Minibinder variants against an Enterobacterales major tail protein

The target, the major tail protein: MAYNIPNGSRVHIASKYGDEVKFSAASNAEEVVLTVEAAAGISKGDIVHVSSGWKKASGAYRVKAVTEKSITLEGLDTTDKNTFPAGGGAGSLKKVLSWEVMPQVMTISTEGGEQQTQEVQFLEDEQAETIDTYKNGVVQVYTFAHDAKQSIRKLLMKLDDSKQITAIRFYNKRAAEDRYYTASVSFQRVTNTAMNEVENVTACLSLKSDMQIYTNAE

The starting 65-residue minibinder: SDEAEIRRLQQFERKVIQEHRQENAGDPAQFRRVKRHVIRLFGQALRQLRAEIRRRQAQRQHHQQ

The two are predicted to dock like this:
């Protein structure tokens, strides 16, 4: 499938997952290794939504390496046994099979003329401040034109109804980086009245994991 | 309508704040941090929506003249 990355940064929300894969153990290592009965269907570079007995290890990660019975997650350091007590890391994961792109955000601009850049800087500014001061509780708000026919609308409604924590991909084009995390979704619902009638709707993502930052070259 | 659009966004902000209040009932400091961020971001969204509504109103008045 061809993926068209627009100018500027874009947010993607996981729309389909593969089957659950249980892991019986998670190592204490600079890059955690998960012990699985079979890693079938999981490949290097896949994005997996991980639920671990270690709450701090739960999140979205890029797969660094796979063997028949192990999966290594890129960048998850579990060496601190106070945070990651030995023997407590078992859980499950599922591979993200597809993503839906949030529509281009109708901008929040204080100056005009740089709408995409100002929104990205604005959110990055707020996320950076929040990350530096408060590791949890990061919130993202996206406003976009409502189109009743867009499949992203149905996904957002489903996630809002269930409060299912889901994987998020934020592509930062300027830095050539992908950022992965998990979030719950709140979605503003509006009445669909007519085709091409545009009413702004808002989605609010509440982050539920640490953010993993990977370069696209990897 | 334009005014209903603003009211729906304000109602949505209150919904989001209440969801976070419930999720953080045991951690008041965490709730206050999240609430501040929510209020700031929704304030920006409301300002943009009001500006867009003013543009729509000006365009409608121009076409009627």

The site is a patch of target strands, including Val139, Val141, Ser186, Thr202 and Cys204, bordered by loops and charged residues. Binder helix 1 runs from target Glu199 past Phe187 toward Lys163 and Lys208, while helix 2 lies along the target stretch from Asn136 to Val141. All structures and binding effects here are computed rather than measured, so they may be mistaken.

Each variant is compared with the parent, meaning the best design so far, and its mutations carry forward only if it becomes the new parent.

1. F12L with E19Y ranks far below the starting design. In the parent, binder Phe12 nestles among target Ser186, Phe187, Gln188, Thr202 and Cys204, and binder Glu19 makes polar contacts with target Lys163 and Ser186. The variant cannot be placed reliably, so its contacts are unknown, and either mutation could be responsible.

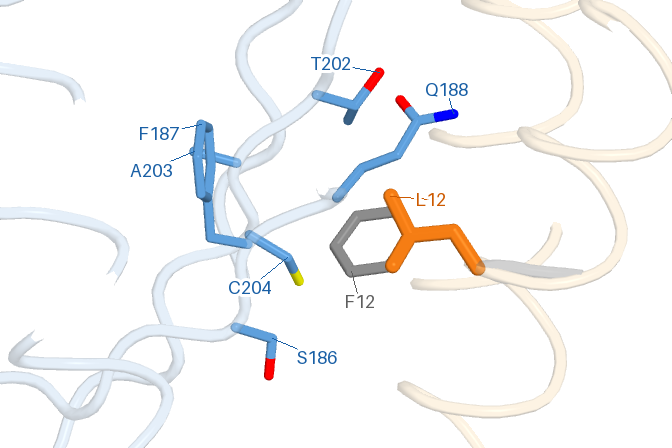
F12L, overlaid on the parent's pose near target Phe187, Gln188 and Thr202, with the old side chain gray, the new one orange and target residues blue. The close-ups each come from a single predicted structure, whose polar contacts are dashed; a bond that most other predictions lack is treated as absent in the text.

2. With E19G, computed binding goes down. Binder Glu19 forms a salt bridge with target Lys163 and a hydrogen bond to Ser186; glycine keeps neither, and the binder shifts. Those bonds apparently outweigh repulsion from nearby target Asp160, though glycine may also loosen the helix.

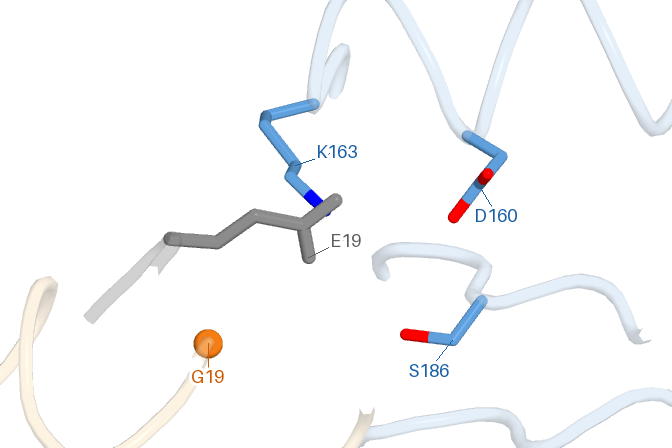
E19G beside target Asp160, Lys163 and Ser186.

3. R36M plus A45W scores far below the parent. On helix 2, Arg36 has no lasting target contact and Ala45 only grazes target Thr143. Tryptophan may be too bulky for that space, but the variant has no dependable pose and the two mutations are not separated.

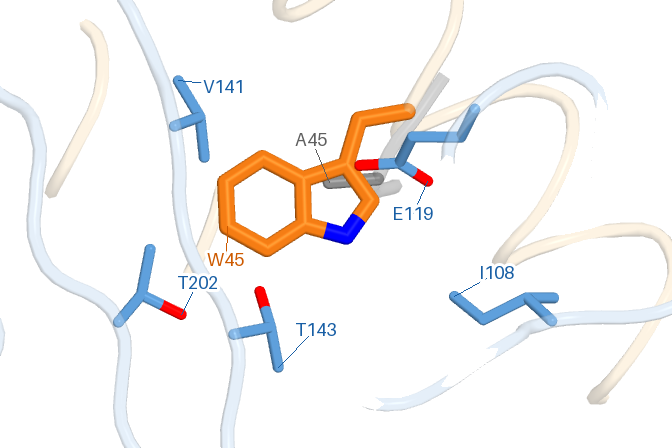
A45W among target Ile108, Val141, Thr143 and Thr202.

4. H37V ranks higher and becomes the parent. Binder His37 has no consistent partner here, whereas valine rests against target Glu111 and Val139. Binder His20 also gains a hydrogen bond to target Ser206, so the benefit may come from both helices.

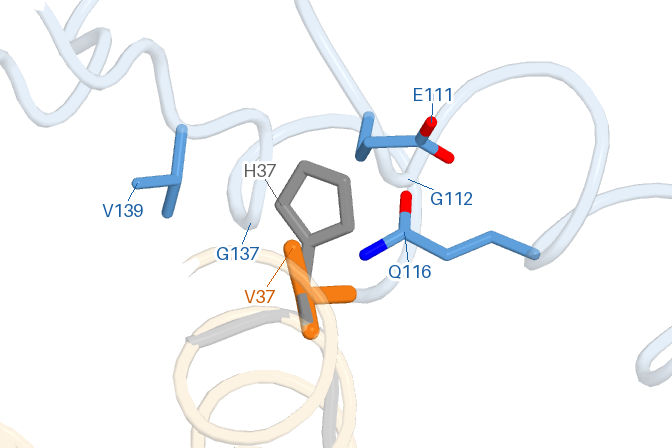
H37V near target Glu111 and Val139, with the old binder overlaid on the new pose.

5. Computed binding goes down sharply with E5T and L9P. Threonine removes a like-charge pairing with target Glu199 and makes no regular contact of its own. Binder position 9 trades target Thr202 for Asn192 as the pose moves. Proline disrupting helix 1 is a likely cause, though it is not tested alone.

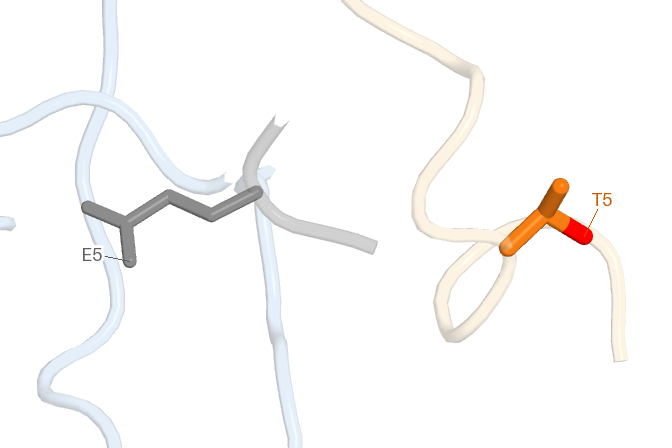
E5T, with the old binder overlaid on the new pose and no target residue near enough to draw.

6. L41R with E52Q scores above the parent, and both carry forward. Binder Leu41 touches target Glu111, Val139 and Val141; in a shifted pose, arginine keeps Val141 and adds a salt bridge to target Glu126. Binder Gln52 hydrogen bonds to target Asn200, where the parent's glutamate has no steady hold. Either gain could explain the result.

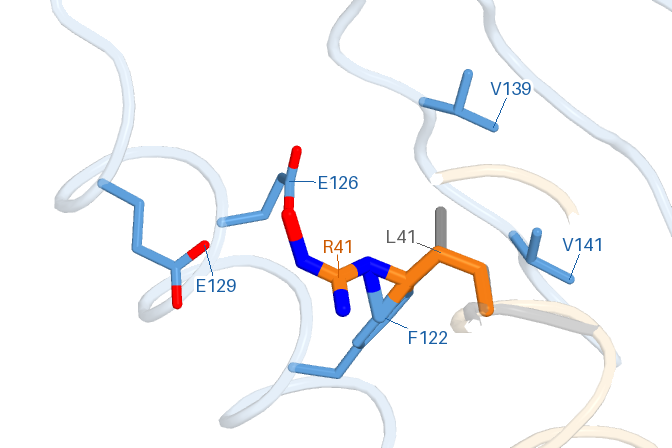
L41R near target Glu126, Val139 and Val141, with the old binder overlaid on the new pose.

7. E23A ranks lower. Binder Glu23 pairs with target Lys208, and alanine has neither the reach nor the charge to replace it, which suggests that this salt bridge is useful.

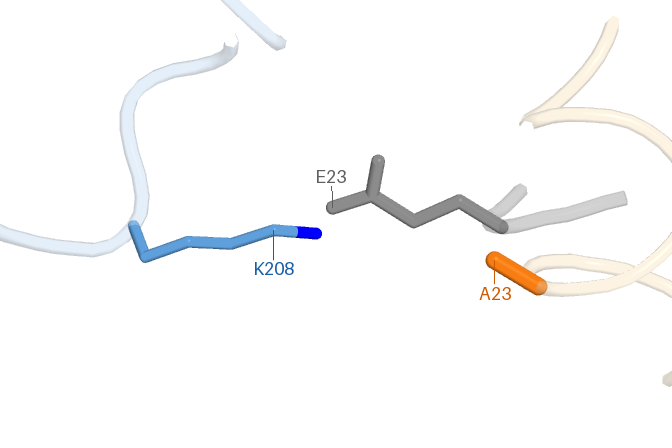
E23A beside target Lys208.

8. H20K with V37I scores about level with the parent, which stays. Binder Lys20 preserves the hydrogen bond to target Ser206 but brings positive charge near Lys208. Binder Ile37 only brushes target Gly137 and Val139, where valine sits against Val139. As the pose shifts, binder Phe12 gains target Ala203 and binder Arg40 loses its bridge to target Glu129, so the effects may cancel.

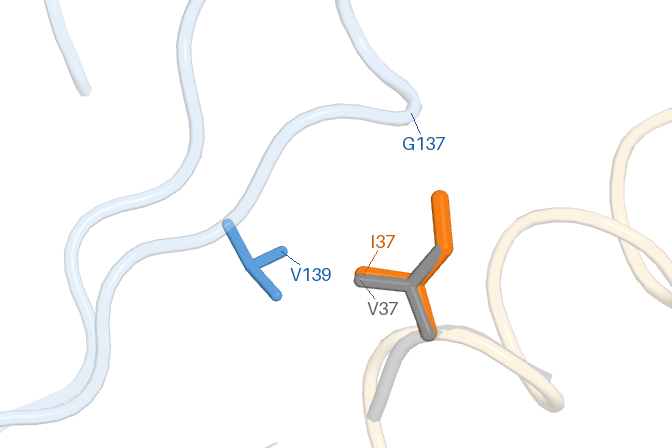
V37I near target Gly137 and Val139, with the old binder overlaid on the new pose.

9. With V37H, computed binding goes up, making this the new parent. The restored histidine gives up valine's contact with target Val139, but hydrogen bonds to the Asn136 backbone and lies against Gly137 and Val138. Binder Gln30 and Arg33 gain contacts nearby. This reverses variant 4, plausibly because the pose has moved since L41R and E52Q arrived: the preferred residue can depend on the rest of the binder.

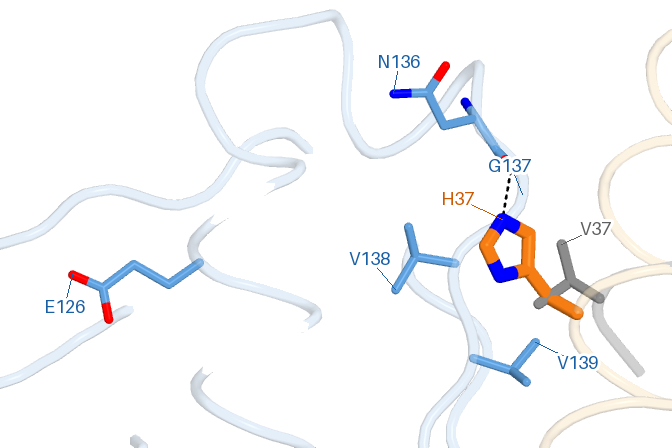
V37H beside target Asn136, Gly137, Val138 and Val139.

10. R56K scores below the parent. Binder Arg56 lies against target Glu199 and forms a salt bridge with it, while lysine holds no lasting contact. Charge alone seems insufficient, perhaps because arginine's longer reach and broad guanidinium group are needed.

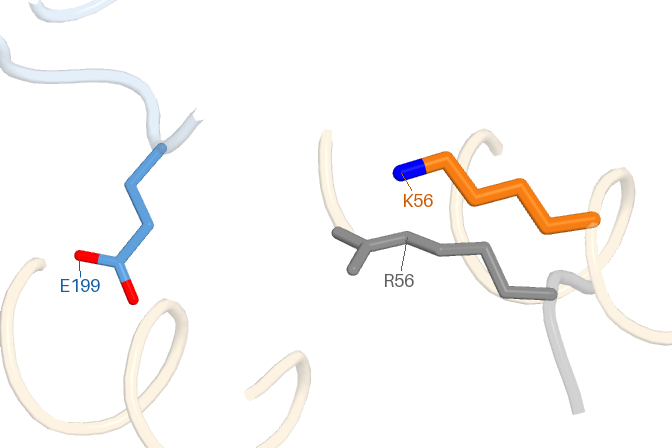
R56K beside target Glu199.

11. H37F ranks lower. Phenylalanine still covers target Asn136 through Val138 and also reaches Glu129, but cannot make histidine's hydrogen bond to the backbone. Binder Arg41 switches from target Asp125 to Glu129, and binder Gln30 loses its bond to target Tyr134. A ring that can hydrogen bond appears to suit this parent better.

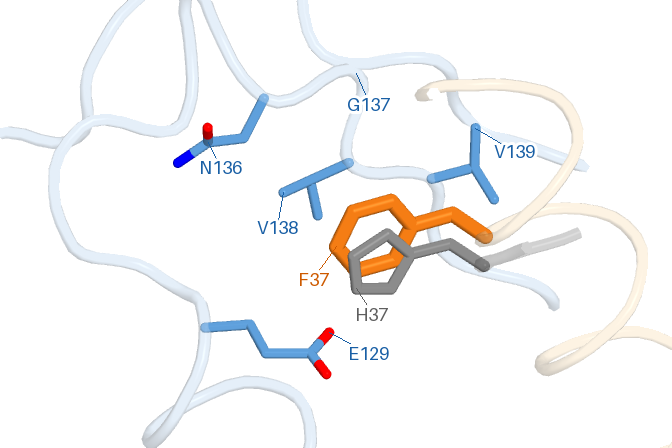
H37F near target Glu129, Asn136, Gly137 and Val138.

12. Q30W sends computed binding down. Binder Gln30 hydrogen bonds to the backbone of target Tyr134, whereas tryptophan spreads over target Lys135, Asn136 and Gly137 without that bond. Binder Arg33 and Val34 lose their contacts on the same stretch, suggesting that the large ring displaces its neighbours.

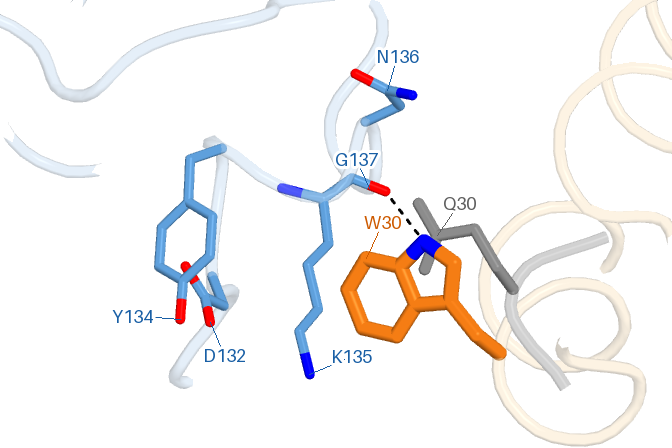
Q30W beside target Tyr134, Lys135, Asn136 and Gly137.

13. F12I ranks far lower. Isoleucine still meets target Phe187, Gln188 and Thr202 but loses Ser186. The binder shifts, and despite new contacts on helix 1, its Leu9, Gln30 and Arg33 all lose interactions. The flat phenyl ring probably seats the binder in a way that a branched side chain cannot.

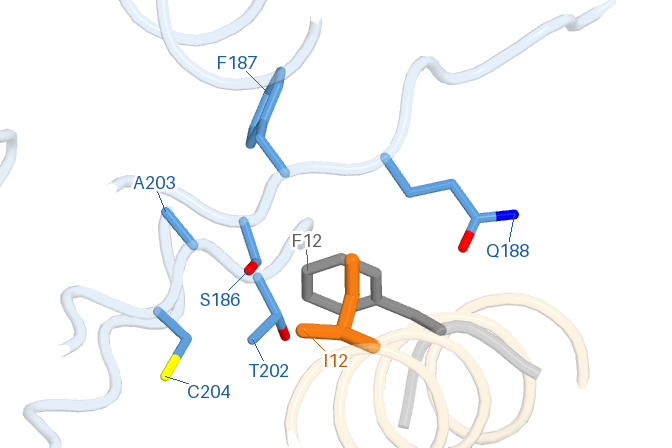
F12I among target Ser186, Phe187, Gln188 and Thr202.

14. V34N scores below the parent. Both side chains touch target Gly137, so that contact does not explain the drop. Binder Gln30 and Arg33 lose their hydrogen bonds to the target backbone, however, hinting that valine helps position this end of helix 2.

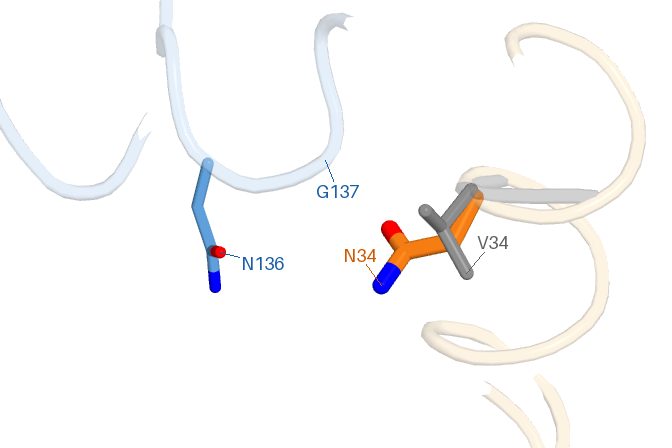
V34N near target Asn136 and Gly137, with the old binder overlaid on the new pose.

15. Computed binding goes down with R41V. Valine keeps contact with target Val139 and Val141, but loses the salt bridge to Asp125 and the bond to the Val139 backbone, and the pose moves. Arginine seems to serve twice here, with its aliphatic stem covering the valines and its tip reaching polar partners.

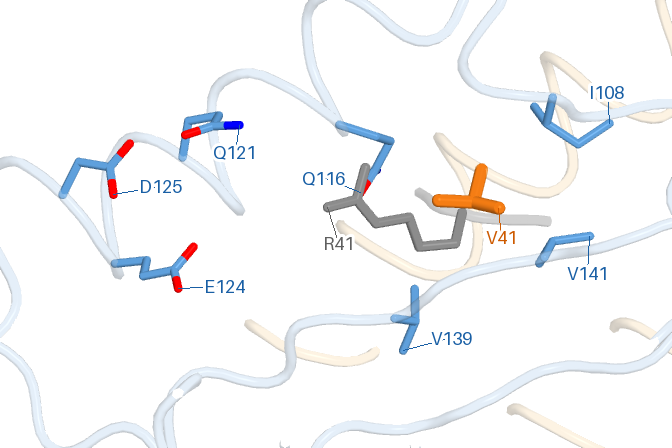
R41V near target Asp125, Val139 and Val141.

16. Q48Y ranks lower. Binder Gln48 rests on target Met106, while tyrosine meets Gln118 instead. Binder Arg40 and Arg41 gain salt bridges to target Glu129, yet binder Gln30 loses its bond to target Tyr134. These mixed changes give no clear cause.

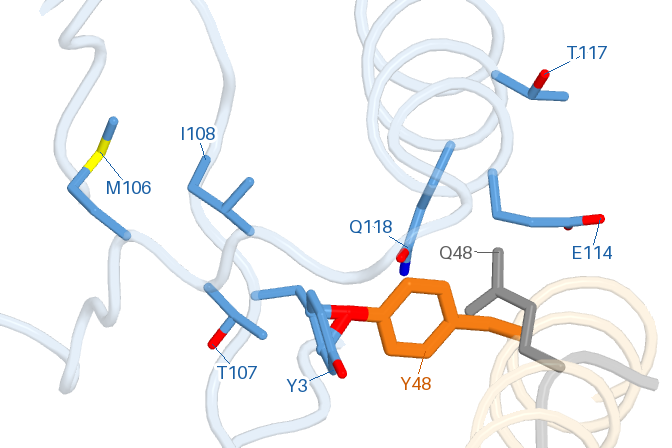
Q48Y near target Met106 and Gln118.

The best design overall is variant 9, which ranks far above the start and has a confidently predicted interface. With position 37 back to histidine, it differs from the start only by L41R and E52Q.

Its sequence: SDEAEIRRLQQFERKVIQEHRQENAGDPAQFRRVKRHVIRRFGQALRQLRAQIRRRQAQRQHHQQ

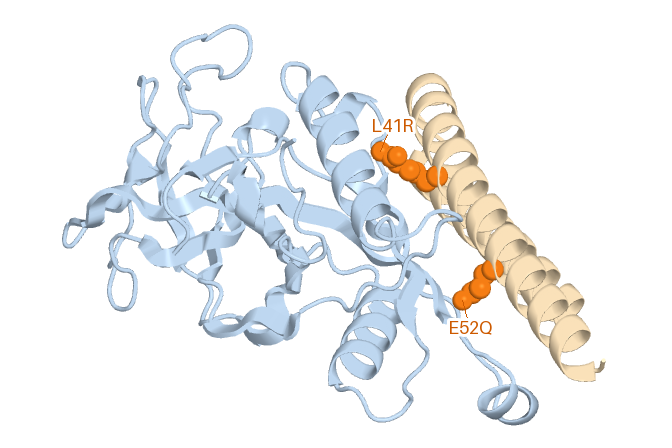
The final complex, with the target pale blue, the binder pale orange and side chains that differ from the start as orange spheres.

On binder helix 1, the predictions favor phenylalanine at 12, seated against target Ser186 through Gln188 and Thr202. They also favor glutamates at 19 and 23, facing target Lys163 and Lys208.

On helix 2, they favor side chains that hydrogen bond to the target backbone from Tyr134 to Asn136, notably Gln30 and, in the final setting, His37, with a compact nonpolar Val34 between them. Arginine suits position 41, between the target's valines and Asp125, and position 56, opposite target Glu199. Glutamine is preferred to tyrosine at 48, and glutamine at 52 reaches target Asn200, although its separate contribution is untested.

The predictions argue against aliphatic replacements at 12, large aromatics at 30 or 48, and shortening the side chains that form these salt bridges. Proline at 9 and tryptophan at 45 also look risky, though each appears only alongside another mutation.